Student: The target is a RimJ/RimL family protein N-acetyltransferase from Micrococcales, with this sequence: MTVTLVRLDLAGPDREALVALLSENAWPFHVDPRPTRRQAEEAVDAGAWGDEDHAAYWIDDDAHGRVGVVRLEDLTDPTPLFDLRVAEPFRGRGLGAEILTSLTRLVFETMPAVDRLEGQTREDNLPMLRTFRRAGWVKEAHYRRGWPVEGGEPLASVAYAILRQDWEDGTVTPVPWED

The starting minibinder is: MEEEIFKNLEELEEKYGYNIRRVFKHLKKFNIDGLIEVEFSDLEVRVEKKGDGLFFRIRRKDEDEYNRAYVPI

Backbone model:
């Protein structure tokens, strides 16, 4: 299983392919879980998937083909965030850790000013929590009731990160939560 | 308790670290108007919108009391 990240070219056919991916899947652990086609087009045209602060990559798997997209956000900040979207047919197949490993390599090899890469997810997104831990990411923040849920009690948002030094050394530096 | 007034979020971030910026971006991402409580390994942060700014209560893990801060926005 080999994952390749391919930079989107939004001036070409990737624009329509991205709009289709975003609008034809449900994204239950994202701020906008069911974007319409128009909403996806507006986001792309506003630079949310490609500008000085955002970069997006197709996720190509040698066994499954194109399985989704990953976006880096906050590229003008000290620590980028990522936004991972695996299309519905390809969820639950254990791809997440390889995707994060490939993304980490891409960021640290091509962005020398970046010393930390971060991701956030909702506390009940158990597959993503396992993915973080399998990829060697460490929990660094807990936003109590920080994720509003329509028709229910708010849930927590949790943040995980990986450090350049740990990536280079093959280590996992623990975070001392109880000290 | 004395409240410290900061010129902007950058000054608060200089004092307490980059995680202050993450908290603010989280409030914007989810359009949160009420109180949010965030735990980091080195900080506890409580923030809410009040008037035309943000009211923070920030405690380092080795401190007993919250530092009060206000940032206009």
């Amino acid at each position: 299983m080999t994952v390749t990240l391919v930079r989107l070219d939004l001036a070409g056919p990737d624009r329509e392919a991205l709009v289709a991916l975003l609008s034809e899947n449900a994204w239950p652990f994202h701020v906008d879980p069911r974007p319409t086609r128009r909403q996806a087009e507006e986001a792309v045209d506003a630079g949310a998937w490609g500008d000085e602060d955002h970069a997006a990559y197709w996720i190509d798997d040698d066994a499954h083909g194109r399985v989704g997209v990953v976006r880096l956000e906050d590229l003008t900040d000290p620590t980028p965030l990522f936004d991972l979207r695996v299309a519905e047919p390809f969820r639950g197949r254990g791809l997440g850790a390889e995707i994060l490993t490939s993304l980490t390599r891409l960021v640290f090899e091509t962005m020398p000013a970046v010393d930390r890469l971060e991701g956030q997810t909702r506390e009940d997104n158990l597959p993503m929590l396992r993915t973080f831990r399998r990829a060697g990411w460490v929990k660094e923040a807990h936003y109590r009731r920080g994720w509003p849920v329509e028709g229910g009690e708010p849930l927590a948002s949790v943040a995980y990160a990986i450090l350049r030094q740990d990536w280079e050394d093959g280590t996992v530096t623990p975070v001392p939560w109880e000290d | 308790m004395e409240e410290e007034i900061f010129k902007n979020l950058e000054e608060l971030e200089e004092k307490y670290g980059y995680n202050i910026r993450r908290v603010f971006k989280h409030l914007k991402k989810f359009n949160i108007d009420g109180l949010i409580e965030v735990e980091f390994s080195d900080l506890e942060v409580r923030v809410e919108k009040k008037g035309d700014g943000l009211f923070f209560r920030i405690r380092r893990k080795d401190e007993d009391e919250y530092n009060r801060a206000y940032v206009p926005i």

Tutor: All structures and effects here come from computational predictions, not measurements.

Student: Does F30E+E37S impair binding to the target?

Tutor: Yes, predicted binding is severely impaired. The binder's F30, in helix 2, sits against target V31, W147 and P148, while its E37, in strand 1, pairs backbones and forms a salt bridge with target R144. The variant has no reliable pose. Putting charge on a hydrophobic patch and removing a salt bridge could both contribute.

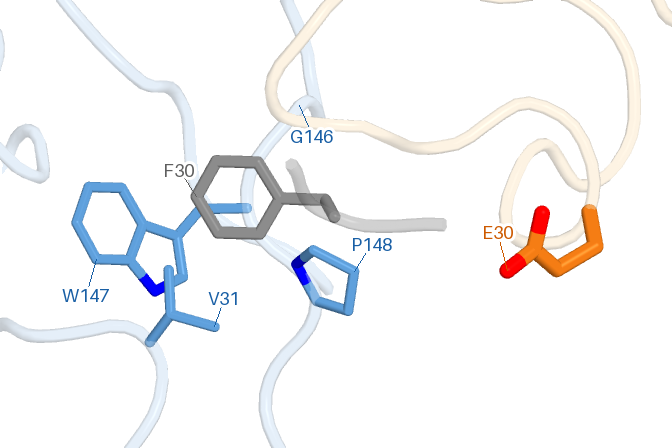
F30E overlaid on the earlier pose near V31, W147 and P148, with the old side chain gray, the new one orange and target residues blue. These views use one predicted model apiece and draw its polar contacts as dashes; the text goes by what most predictions agree on, which may be fewer bonds.

Student: Does I36L make the binder stickier?

Tutor: Yes, it is predicted to be stickier. Both side chains rest on target Y143 from strand 1, so leucine's different branching may simply fit better. Elsewhere, the binder's Y18 gains a hydrogen bond to target D77, and its R22 trades target D74 for E140 as a salt-bridge partner. This becomes the best design so far.

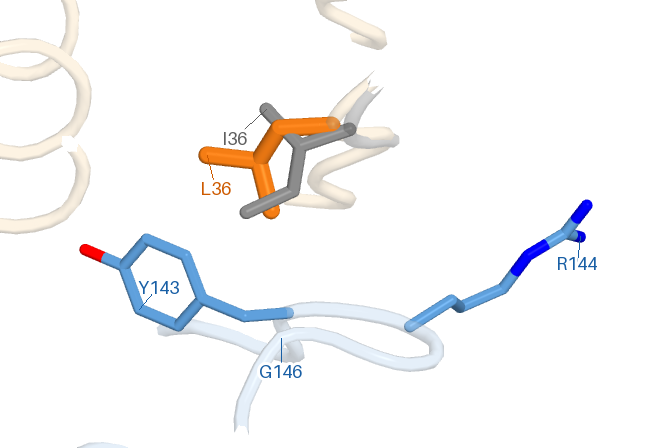
I36L beside target Y143, R144 and G146.

Student: True or false: Y18E+H26D makes it a weaker binder.

Tutor: True, it is predicted to be far weaker, with no dependable pose. The binder's loop residue Y18 had hydrogen-bonded to target D77 and T79. Its H26, in helix 2, had touched target Y143 and hydrogen-bonded to Q120 and the G146 backbone. Two rings give way to acids, which probably suit this acidic surface poorly.

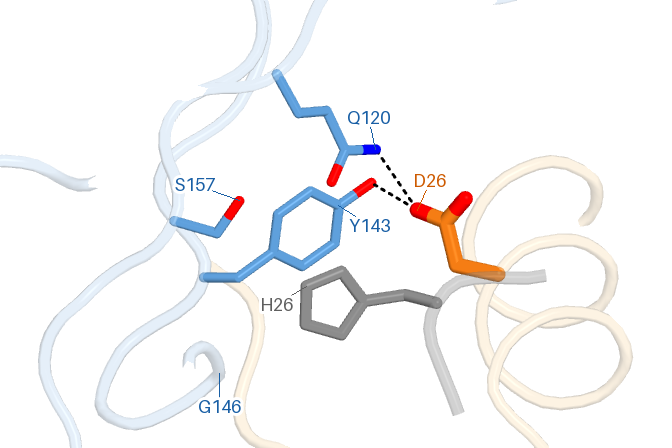
H26D near target Q120, Y143 and G146.

Student: Should E37D+F40L be avoided?

Tutor: Yes, predicted binding drops sharply. In strand 1, D37 keeps the backbone pairing and salt bridge with target R144, and L40 touches target A141 as F40 did. The binder's S41 loses contact with target P176, but that hardly explains so large a fall.

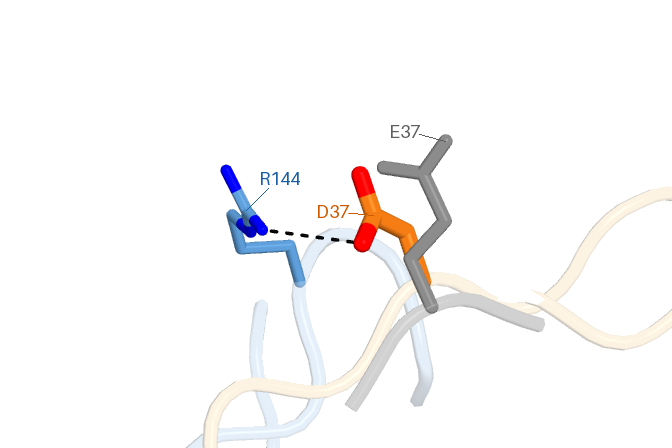
E37D beside target R144.

Student: Would K25L+H26L strengthen the binder's grip?

Tutor: No, the modelled grip is much weaker, and no convincing pose emerges. The binder's K25, in helix 2, had formed salt bridges with target D74 and D77. Leucine can supply neither those nor H26's side-chain hydrogen bonds, which suggests this stretch needs polar groups.

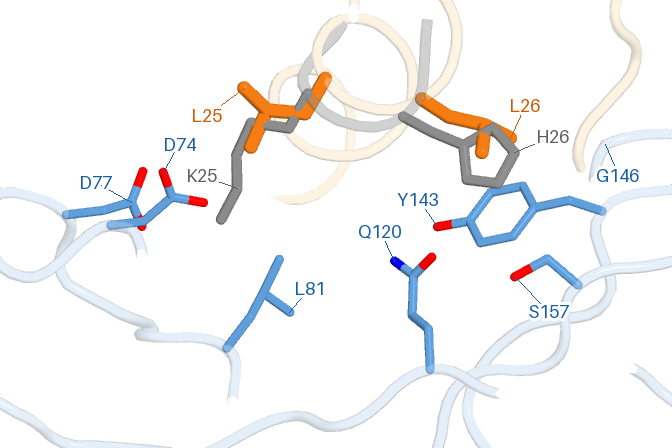
K25L+H26L near target D74, D77, Q120 and Y143.

Student: Where does K25H+F40Y stand relative to the best design so far?

Tutor: Far behind in predicted binding. H25 hydrogen-bonds to target D74 but loses both salt bridges. Y40 stays on target A141 and adds a hydrogen bond to Y143. Shorter, mostly neutral histidine is a plausible cause, though the tyrosine could also be responsible.

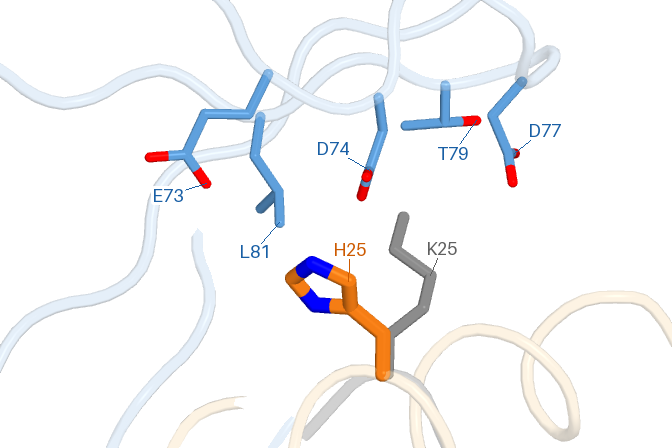
K25H near target D74, D77 and T79.

Student: Does L36F+F40K impair binding?

Tutor: Yes, heavily in the prediction, which finds no trustworthy pose. L36 had rested on target Y143, and F40 on target A141. A bulkier ring may crowd the first site, and lysine may suit the second's nonpolar contact poorly.

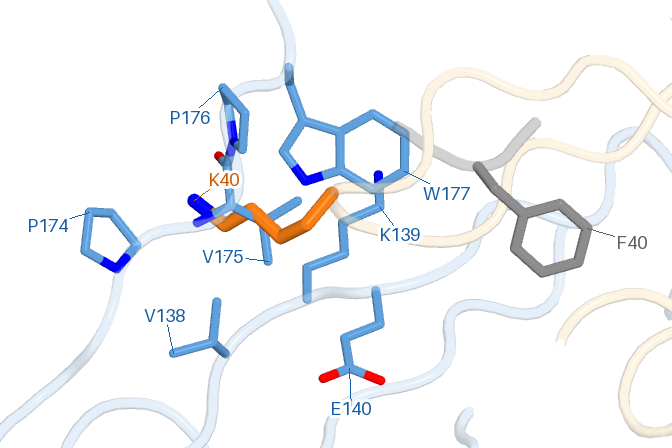
F40K overlaid on the earlier pose near target E140, P176 and W177.

Student: Does R59K make the binder stickier?

Tutor: No, it is predicted to be about equally sticky. This strand 3 position keeps its charge and has no lasting target contact either way. R59 stays.

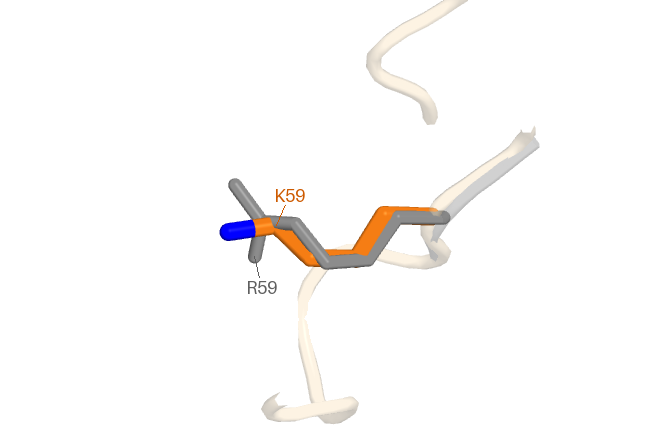
R59K, with no target residue close enough to draw.

Student: True or false: F30I weakens binding.

Tutor: True, predicted binding is much weaker. I30 still touches target V31, W147 and P148, so the list of partners does not explain it. Hydrophobicity alone seems insufficient; a branched side chain probably cannot match the ring's broad, flat face.

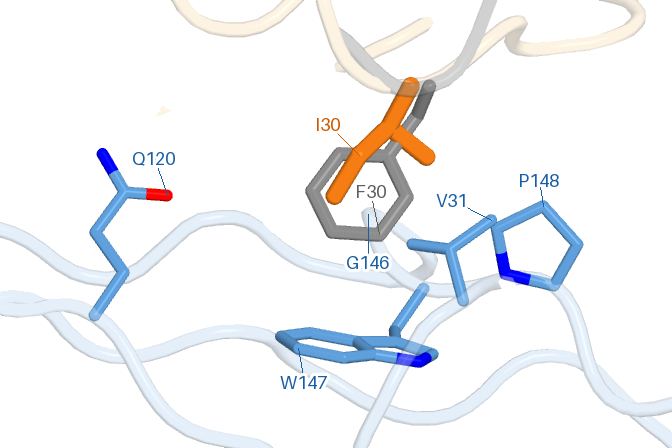
F30I against target V31, W147 and P148.

Student: Should E39T be avoided?

Tutor: Yes, computed binding falls steeply. This strand 1 residue keeps its backbone pairing with target H142 but loses contact with W177. Threonine is probably too short to lie along that ring.

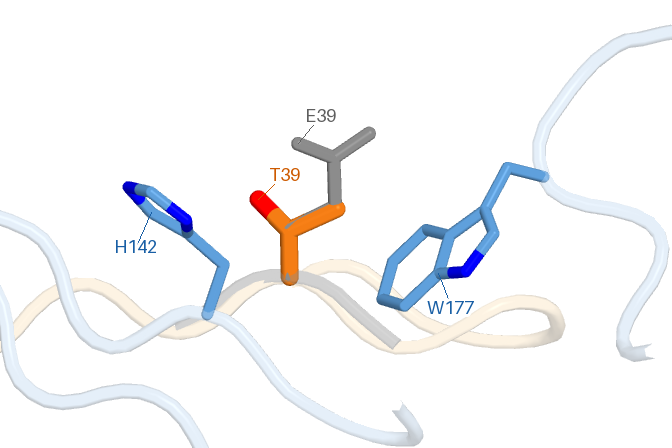
E39T near target H142 and W177.

Student: Would F30R strengthen the grip?

Tutor: No, it weakens the predicted grip, though less than F30I does. R30 retains target W147 and P148 but loses V31, while the binder's K29 gains a salt bridge to target D74. Arginine's length and flat tip may partly imitate the ring. F30 stays.

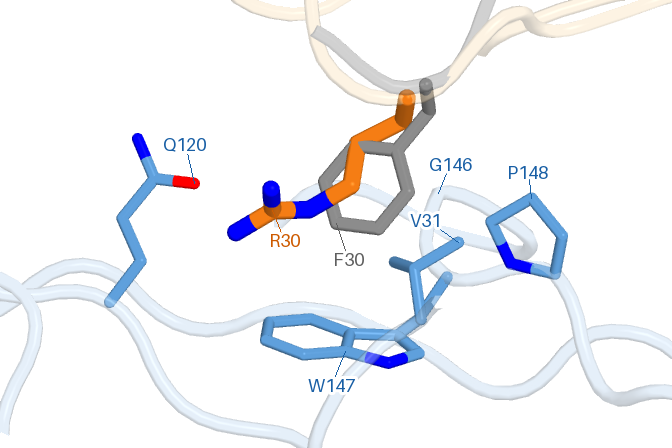
F30R near target V31, W147 and P148.

Student: Where does K25R+L36I stand against the best design so far?

Tutor: About level in predicted binding. R25 keeps the salt bridges to target D74 and D77, adds one to E118 and touches L81, while I36 only grazes target Y143. Since leucine was favored earlier, a gain at 25 may offset a loss at 36. Neither substitution is kept.

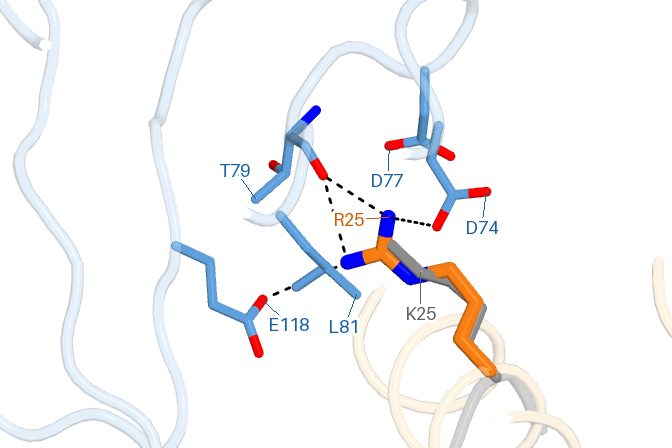
K25R among target D74, D77, L81 and E118.

Student: Does R22D+I32V+V38A impair binding?

Tutor: Yes, predicted binding is greatly impaired. In helix 2, R22 had formed salt bridges with target E118 and E140; D22 hydrogen-bonds to Y143 but puts negative charge beside E118. The binder's loop residue 32 loses contact with target G146, while its A38, in strand 1, still touches Y143. Charge reversal is the likeliest cause, but it is not isolated.

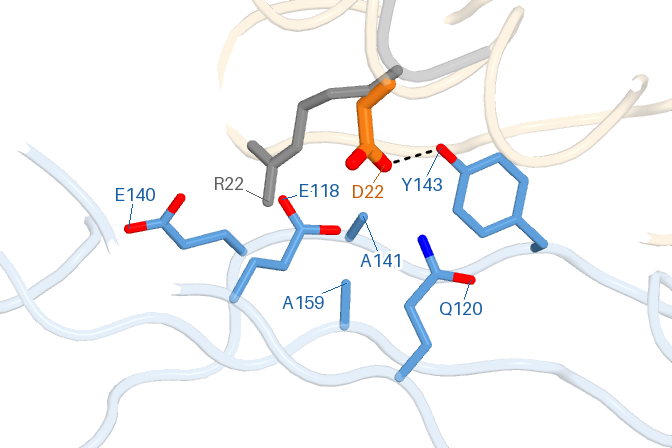
R22D near target E118, E140 and Y143.

Student: Does E11K+K25R make the binder stickier?

Tutor: Yes, stickier in the prediction. R25 keeps the salt bridges to target D74 and D77, and the binder's R22 regains one to D74, although its Y18 loses contacts with target residues 77 to 79. Position 11, in helix 1, has no persistent target contact, but lysine there may help through overall charge. Neither substitution can take sole credit, and both carry forward.

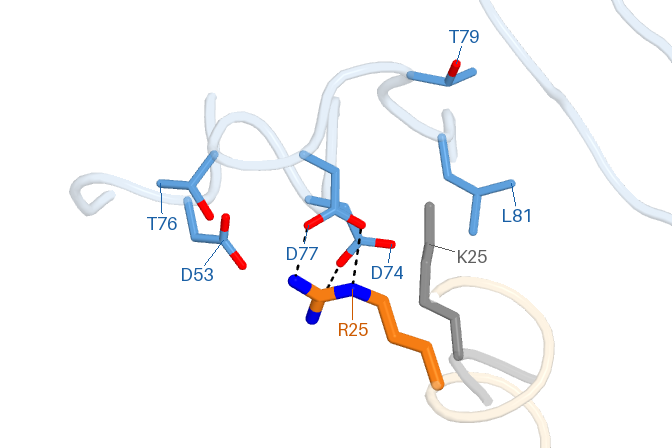
K25R near target D53, D74 and D77.

Student: True or false: L27V makes it a weaker binder.

Tutor: False; predicted binding barely shifts. Neither side chain at this helix 2 position holds a target contact. The binder's N19 gains a hydrogen bond to target E118 and its I32 touches target P148, without apparent benefit. L27 stays.

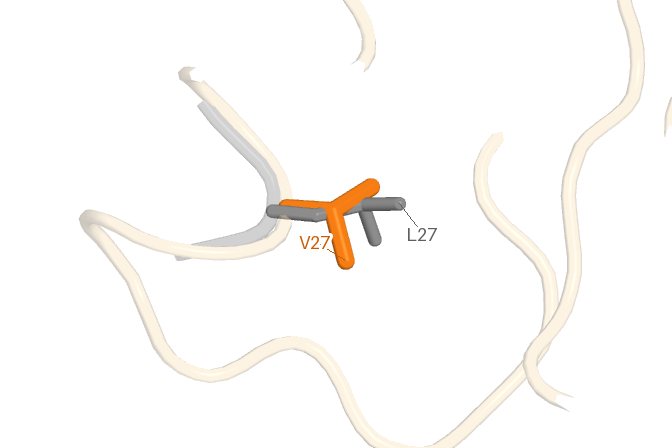
L27V, with no target residue close enough to draw.

Student: Should F24Y+L27V+E44I be avoided?

Tutor: No, it boosts predicted binding, and all three are kept. Positions 24 and 27 in helix 2 and 44 in strand 2 make no regular target contact, before or after. The binder's I32 gains target P148, but it also does so with the neutral L27V alone, so contacts do not explain the gain. The substitutions may act through the binder's own fold.

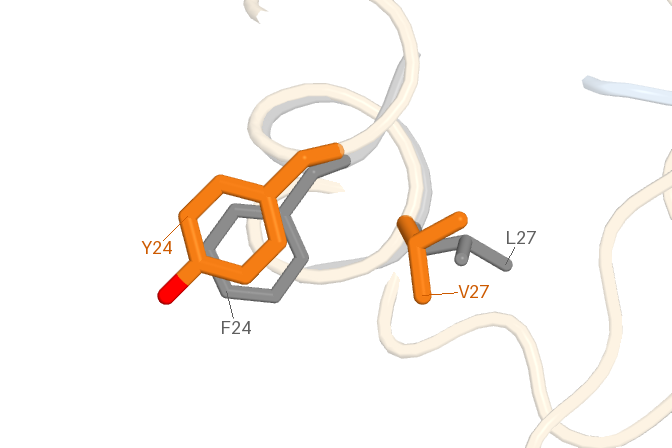
F24Y and L27V, with no target residue close enough to draw.

Student: Which design is best overall?

Tutor: The one carrying E11K+F24Y+K25R+L27V+I36L+E44I, which has a confidently modelled interface and far better predicted binding than the start: MEEEIFKNLEKLEEKYGYNIRRVYRHVKKFNIDGLLEVEFSDLIVRVEKKGDGLFFRIRRKDEDEYNRAYVPI

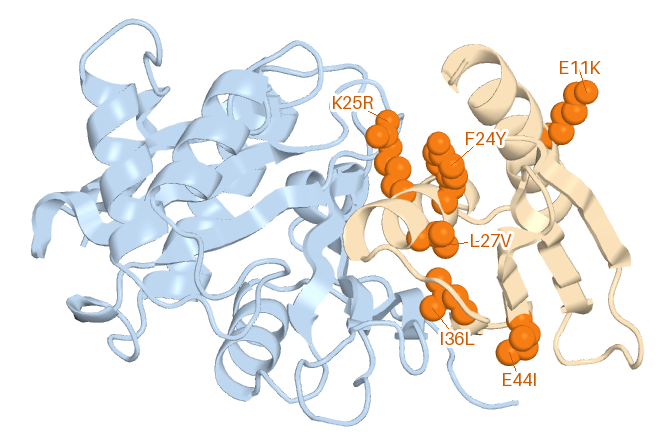
The final complex, with the target pale blue, the binder pale orange and side chains that differ from the start as orange spheres.

Student: What does this target want from a binder?

Tutor: The predictions favor a positively charged helix beside a paired strand. On the binder's helix 2, R21, R22, R25 and K29 meet the target's acidic D53, E73, D74, D77 and E118. Position 26 appears to suit histidine, which hydrogen-bonds to target Q120 and the G146 backbone. Position 30 prefers phenylalanine against target V31, W147 and P148.

The binder's strand 1 pairs through E37 and E39 with the target backbone at R144 and H142. It favors leucine at 36 against target Y143, and glutamate's reach at 39 for target W177. E37 and F40 are best retained, though they change only in combinations.

The predictions argue against isoleucine or arginine at 30, threonine at 39 and, less certainly, acids at 18, 22 or 26 and loss of positive charge at 25. They also suggest that positions away from the interface can help, and that keeping the same contact partners does not guarantee the same fit.